Design review of a minibinder against an Alteribacter NlpC/P60 domain-containing protein

Target, an NlpC/P60 domain-containing protein from Alteribacter: MIHSNIIVSGHRQLGKPYVFNARPFQSQNFDCSSFIQFIFHENGINLPRSSRSQYLACSEIGSYKPGDLLFFTTSRRNNNRGISKIGHVALYIGNGKILHTCRPGNEVTVSKLKGRWKKRFLAARRPPHL

Starting binder: MSIDEFIAENAKKANIDPGLYYNVSKIVVENYEKLKKKKELKKMVKKLHKKYGKKYGLTEDQVRDLLDDIIDKYEYYLEKEKKKQ

Computed backbone of the complex, before any changes:
Amino acid sequence: MIHSNIIVSGHRQLGKPYVFNARPFQSQNFDCSSFIQFIFHENGINLPRSSRSQYLACSEIGSYKPGDLLFFTTSRRNNNRGISKIGHVALYIGNGKILHTCRPGNEVTVSKLKGRWKKRFLAARRPPHL
Amino acid sequence: MSIDEFIAENAKKANIDPGLYYNVSKIVVENYEKLKKKKELKKMVKKLHKKYGKKYGLTEDQVRDLLDDIIDKYEYYLEKEKKKQ
Repeated sequence: MIHSNIIVSGHRQLGKPYVFNARPFQSQNFDCSSFIQFIFHENGINLPRSSRSQYLACSEIGSYKPGDLLFFTTSRRNNNRGISKIGHVALYIGNGKILHTCRPGNEVTVSKLKGRWKKRFLAARRPPHL
Repeated sequence: MSIDEFIAENAKKANIDPGLYYNVSKIVVENYEKLKKKKELKKMVKKLHKKYGKKYGLTEDQVRDLLDDIIDKYEYYLEKEKKKQ
């Protein structure tokens, strides 16, 4: 299953450091959207560079499953309009867990979709060719 | 660690011109309280995009992302310094 392979690709990156504006298509370091771009690219799916562009490249869905992308706001973006609310993207890996990296200076990690992540949640979207 | 040392370390880690990162960081520190206001943040994005956008090939959106990164790191620095008191 291609979504399972994407999740495996994501797990291989656990512990990799966060770098602002990380170069795409390499696995030494990531920002939130370059991490997503990399693991999908490894599996033949090309997503654009930014989290906001990734949102636009994905399709609307009613409920999400492992392999879908979850999009989040931040405190500084929450009062923006439209896609400008989006400040973060993560891979949903099932069981209420997300695989992602975020600032300041975190590494690729698994987080539970609760607390601040539940509060900041904006939308789930299906990547193309899933 | 001093704020200048913190900024210099962050500039080394980011994948962007270190001088640009350092200069924008100094501007954020100097204007932090004002930048908490949405209108002032929007004004700063436009100002920095006008000043640096062409030179460094940055869109307004990329300038906003840069400001967000720097503000997040400065807030982390302030939180750490508060705990030492």

All structures and outcomes described here were predicted by a model, and none was measured in an experiment.

The first step, Gln62Phe in the binder's fourth helix, gave a predicted gain. Gln62 had made no steady contact, whereas the phenylalanine packed against Phe20 and Asn21 in a target loop, probably helping by covering nonpolar surface. Nearby, binder Asp61 gained a salt bridge to target Arg77, and binder Arg64 lost its hydrogen bond to the backbone of target Arg76. Phe62 entered the working design.

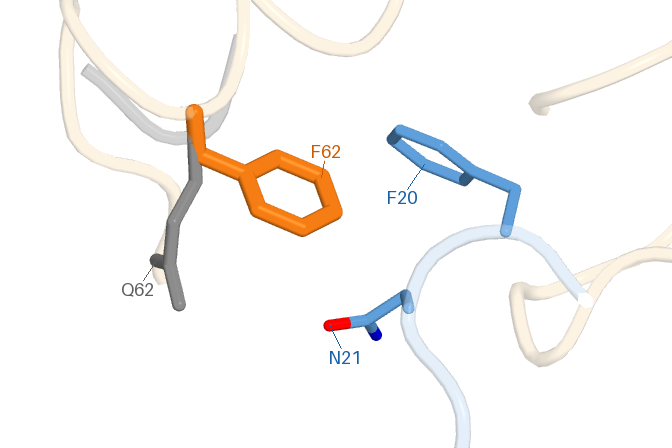
Gln62Phe beside target Phe20 and Asn21, with the old side chain in gray, the new one in orange and target residues in blue. Only one of the repeated predictions is pictured each time, with dashes for its possible hydrogen bonds; the text follows the consensus of the predictions, so the two can differ.

Asp61Gln, on the same helix, left the prediction essentially unchanged. The glutamine still lay against target Arg52 but gave up the aspartate's salt bridges to Arg52 and Arg77. Hydrogen bonds from binder Lys13 and Arg64 to the backbones of target Phe20 and Arg76, respectively, may have compensated. Asp61 stayed.

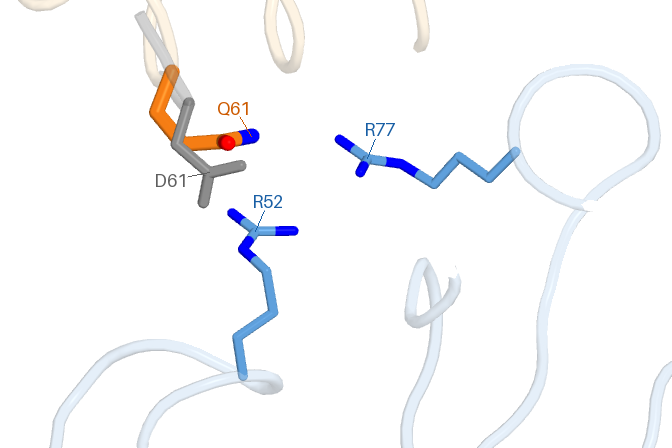
Asp61Gln with target Arg52 and Arg77.

With Asp61Glu came a predicted gain. The longer acid kept the packing and salt bridge with target Arg52, though not the bridge to Arg77, and binder Arg64 recovered its hydrogen bond to the target Arg76 backbone. Since glutamine has similar reach and had not helped, length and negative charge together seemed to matter. Glu61 was carried forward.

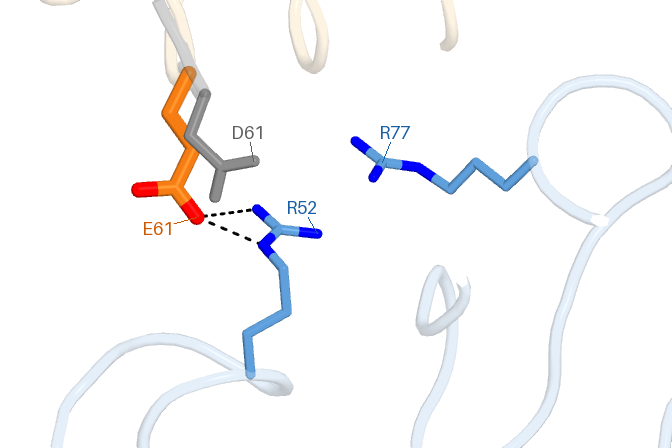
Asp61Glu with target Arg52 and Arg77.

Glu61Arg produced a predicted loss. The salt bridge to target Arg52 gave way to two positive charges in close quarters, and their repulsion was the likely cost. New contacts with target Phe20, from binder Lys13 and Ile16, did not make up for it, and the glutamate was retained.

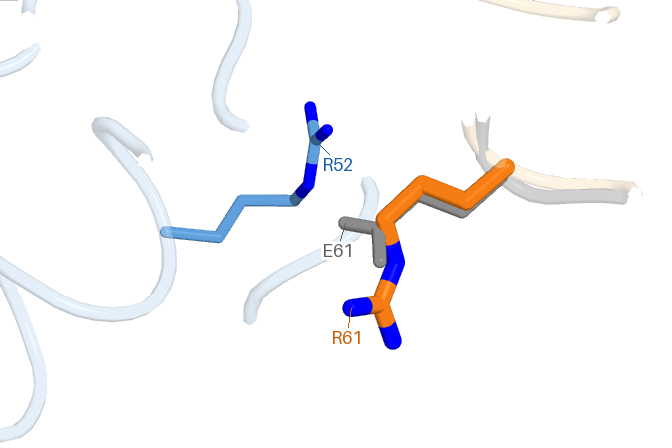
Glu61Arg with target Arg52.

Arg64Ile, also in the fourth helix, was a predicted gain and joined the working design. Arg64 had hydrogen-bonded to the target Arg76 backbone but held its charge near Arg77. Isoleucine gave up that bond and kept the packing against Arg77, presumably without the repulsion. Other contacts shifted too: binder Ile16 settled against target Phe20 and Asn21, and the Glu61 backbone bonded to Arg77. Binder Asp68 lost its salt bridge to Arg77, Glu61 its packing against Arg52, and Lys38 its bond to the target Asn79 backbone.

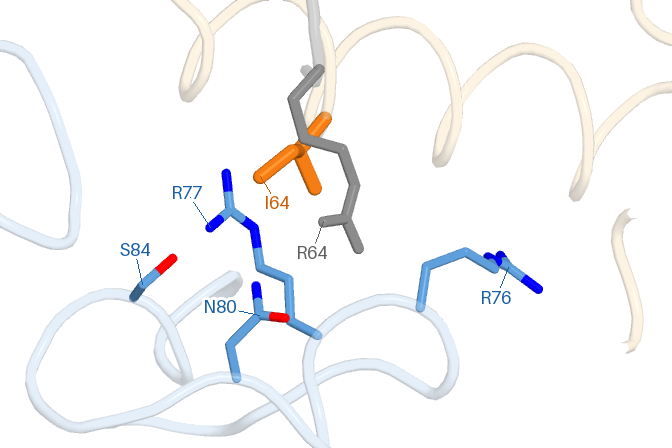
Arg64Ile with target Arg76, Arg77, Asn80 and Ser84.

Ile16Lys, in the loop after the binder's first helix, led to a large predicted loss and was discarded. Isoleucine had packed against target Phe20 and Asn21, while lysine found no steady partner. Binder Ala14 also left Phe20, and the backbone of binder Asn15 lost its hydrogen bonds to Phe20 and Asn21, suggesting that Ile16 helped seat the whole loop.

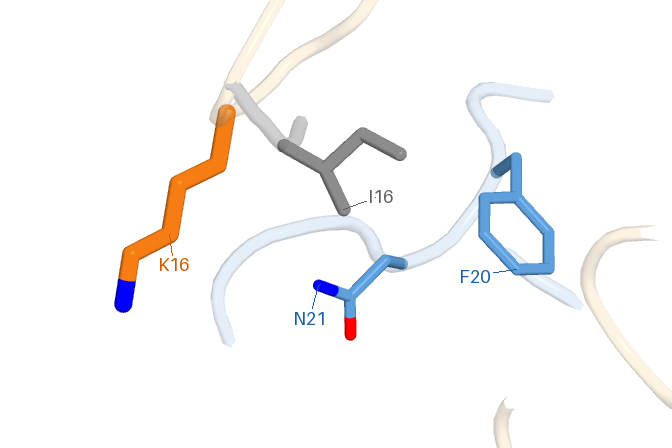
Ile16Lys with target Phe20 and Asn21.

Ile16Tyr also brought a large predicted loss. The tyrosine only grazed target Asn21 and did not take over the packing against Phe20, although binder Tyr21 now reached that ring. A large aromatic group apparently could not fit as the branched aliphatic one had, so Ile16 remained.

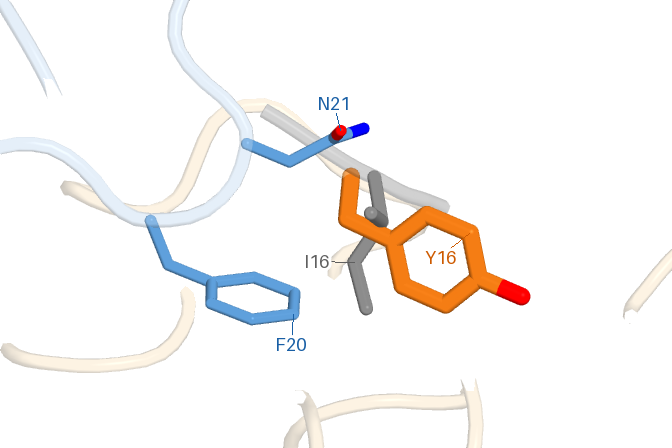
Ile16Tyr with target Phe20 and Asn21.

For Asp65Tyr, in the fourth helix, the result was a large predicted loss. The aspartate had rested against target Phe20 while forming salt bridges with Arg52 and Arg77. The variant could not be placed on the target with confidence, so no new contacts could be assigned, and it was dropped.

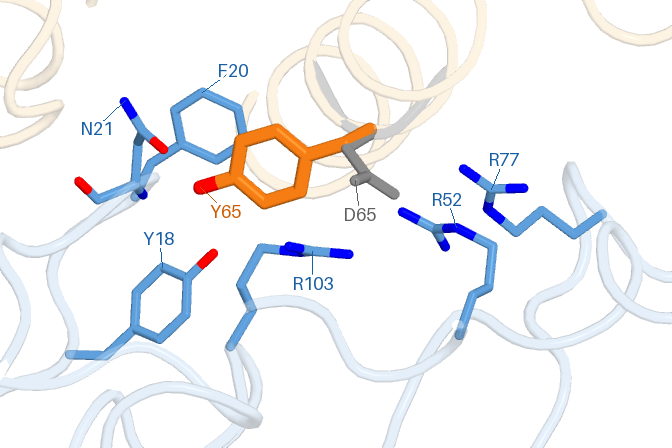
Asp65Tyr, laid onto the earlier design's pose, with target Tyr18, Phe20, Asn21, Arg52, Arg77 and Arg103.

Asp65Trp was likewise a large predicted loss, again without a reliable binding arrangement. Both aromatic substitutions removed the charge that paired with target Arg52 and Arg77 and added considerable bulk beside Phe20. Either change could have been responsible, and these variants did not separate them. Asp65 was kept.

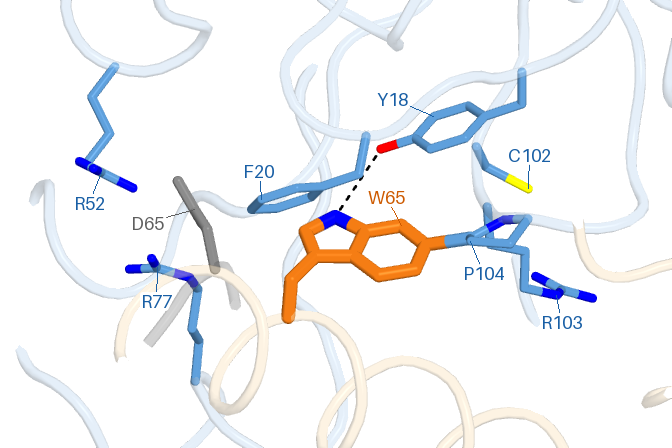
Asp65Trp with target Tyr18, Phe20, Arg52, Arg77, Cys102, Arg103 and Pro104.

Farther along that helix, Asp72Ala gave a predicted loss and was set aside. Alanine still touched target Arg103 but could not replace the aspartate's salt bridges to Arg76 and Arg103, and binder Asp68 lost its own bridge to Arg76. The acid therefore seemed to support a shared network of charge pairs.

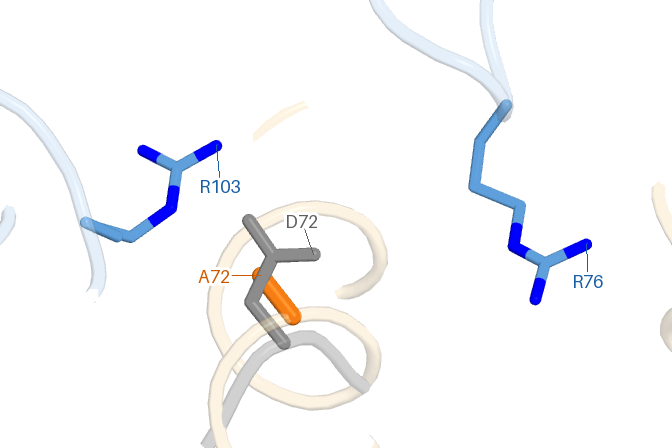
Asp72Ala with target Arg76 and Arg103.

A large predicted loss followed Ile16His, which was not kept. Histidine barely reached target Asn21 and lacked the isoleucine's packing against Phe20, and binder Asp65 also lost contact with that ring. Lysine, tyrosine and histidine had all given up the Phe20 contact, pointing to a need for aliphatic character and the right shape here.

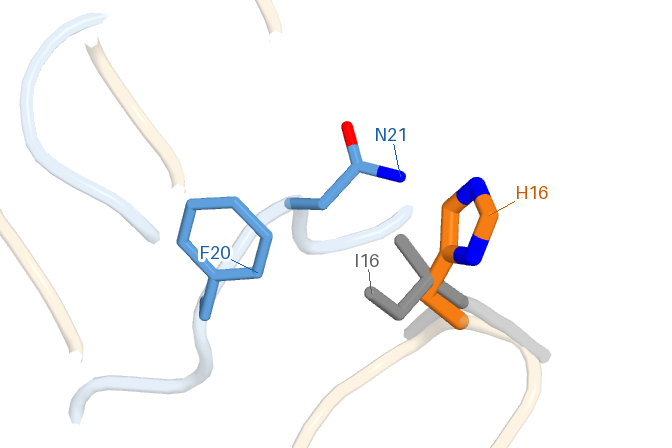
Ile16His with target Phe20 and Asn21.

Glu61Ile registered a predicted loss. In the working design, Glu61 by now formed salt bridges with target Arg52 and Arg77, a hydrogen bond to Ser84, and another from its backbone to Arg77. Isoleucine merely packed against Arg52, though binder Asp68 regained a bridge to Arg77. Nonpolar packing appeared to be a poor exchange in such polar surroundings, and Glu61 stayed.

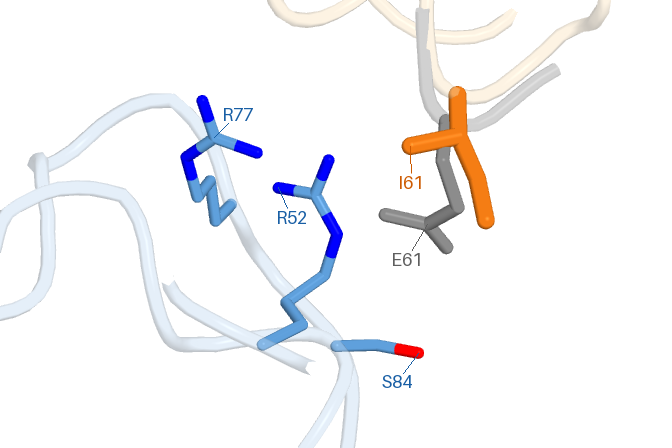
Glu61Ile with target Arg52, Arg77 and Ser84.

Leu66His, in the fourth helix, came out as a predicted loss. Both side chains packed against target Phe20, so the contacts alone did not explain it. The more polar histidine may have been less suited to burial beside that ring. Leucine was retained.

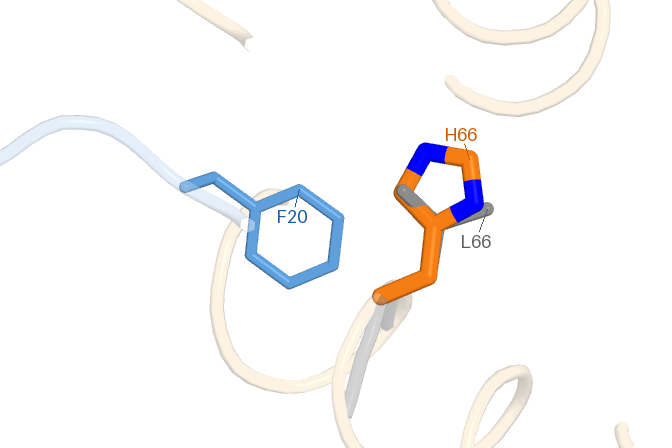
Leu66His with target Phe20.

Asp68Ile, two residues along, caused a large predicted loss and was rejected. The aspartate had packed against target Thr74 and Arg76, with a hydrogen bond to Thr74 and both a salt bridge and a bond from its own backbone to Arg76. Isoleucine offered only packing against Arg76 and Arg77. Binder Asp72 also lost its bridge to Arg76, Ile64 left Arg77, and the Glu61 backbone bond to Arg77 disappeared, suggesting that Asp68 helped organize contacts along this target loop.

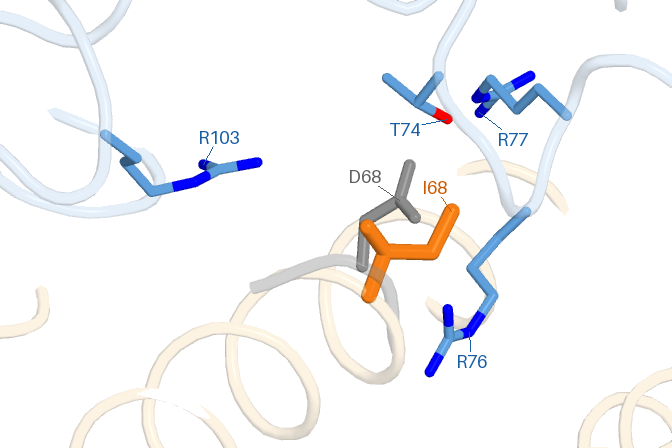
Asp68Ile with target Thr74, Arg76, Arg77 and Arg103.

Lys13Ile, in the binder's first helix, made no appreciable predicted difference. Lysine had only brushed target Val19, and isoleucine only brushed Tyr18 and Val19. The side chain was probably too peripheral for added hydrophobicity to help, and Lys13 remained.

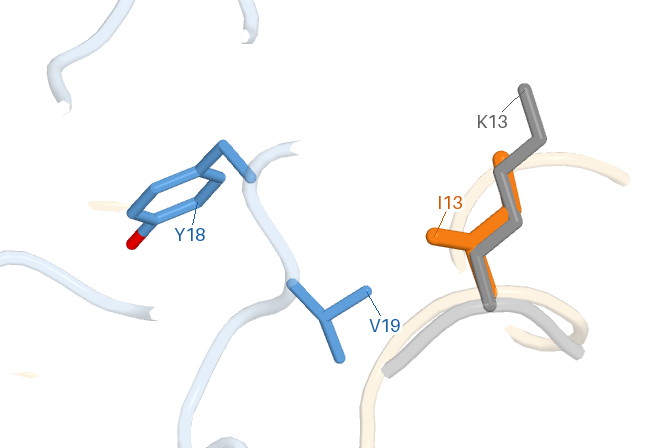
Lys13Ile with target Tyr18 and Val19.

The prediction also held level for Ala14Val, in the adjoining binder loop. Valine packed against target Phe20 as alanine had, and binder Asp68 picked up a salt bridge to target Arg77. There seemed to be room for a slightly larger group but no benefit from it, so alanine stayed.

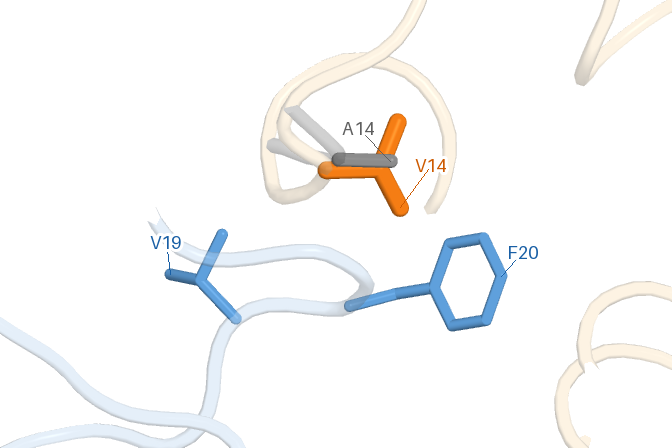
Ala14Val with target Val19 and Phe20.

Lys83Glu, near the end of the fourth helix, was neutral in the prediction and was not adopted. Neither residue made steady contact with the target. The added negative charge presumably lay too far from the target's arginines to matter.

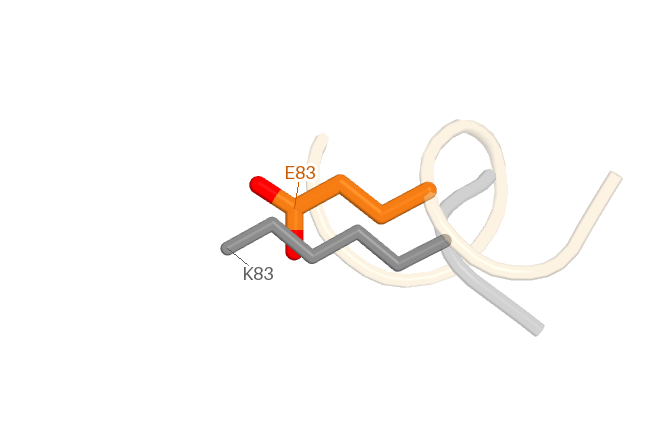
Lys83Glu, with no target residue close enough to be drawn.

Lys13Met yielded neither a predicted gain nor a loss. Like lysine, methionine made only glancing contact with target Val19, while elsewhere binder Tyr76 came to rest against target Pro104. This again suggested a tolerant position at the rim, and the working design kept Lys13.

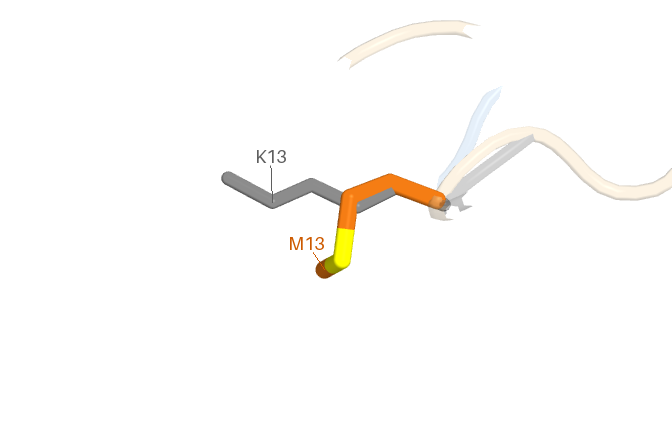
Lys13Met, with no target residue close enough to be drawn.

Asp68Gln resulted in a predicted loss. Glutamine preserved the packing against target Thr74 and Arg76 and hydrogen-bonded to Thr74, Ser75 and the Arg76 backbone, while the backbone of binder Leu35 gained a bond to Arg76. However, the salt bridges to Arg76 from binder positions 68, 72 and 75 all vanished. The loss was smaller than with isoleucine, suggesting that hydrogen bonding replaced part of the aspartate's role but not its charge. Asp68 was kept.

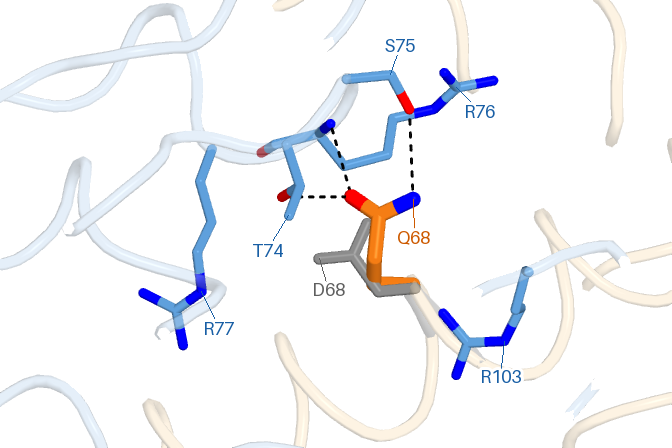
Asp68Gln with target Thr74, Ser75, Arg76, Arg77 and Arg103.

The best design overall carried Asp61Glu+Gln62Phe+Arg64Ile. It showed a large predicted gain over the starting binder, and its interface was modelled with confidence.

Final binder: MSIDEFIAENAKKANIDPGLYYNVSKIVVENYEKLKKKKELKKMVKKLHKKYGKKYGLTEEFVIDLLDDIIDKYEYYLEKEKKKQ

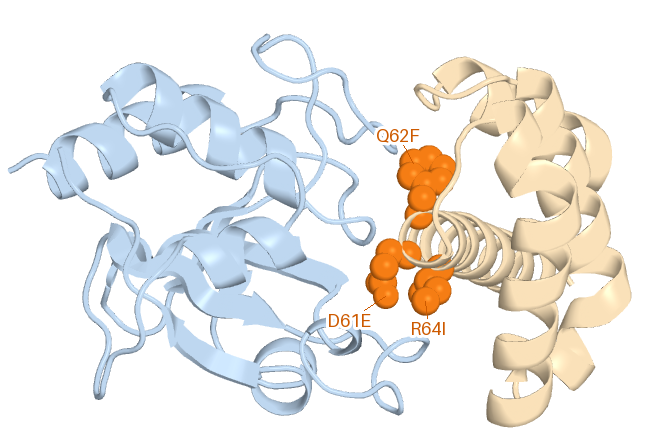
The final complex, with the target in pale blue, the binder in pale orange and side chains that differ from the start as orange spheres.

Taken together, the predictions favored a binder that surrounds target Phe20 with nonpolar side chains and meets the neighboring arginines with acids. Around Phe20, they favored phenylalanine at binder position 62, leucine at 66 and isoleucine at 16. Binder Asn15 hydrogen-bonded to target Phe20 and Asn21 in the same region, though it was never varied. Alanine or valine served at 14, while 13 and 83 tolerated the substitutions tried.

On the charged side, the predictions favored glutamate at binder position 61 and aspartate at 65 for target Arg52 and Arg77, aspartate at 68 for Thr74 and Arg76, and aspartate at 72 for Arg76 and Arg103. Binder Asp69 and Glu75 added modelled salt bridges to Arg103 and Arg76, respectively, but went untested. At 64, uncharged isoleucine was preferred to arginine against target Arg77. The choices to avoid, by these predictions, were positive charge at 61 or 64, bulky aromatics at 65, charged or aromatic replacements at 16, histidine at 66, and uncharged replacements for the acids at 68 and 72 or a nonpolar one at 61.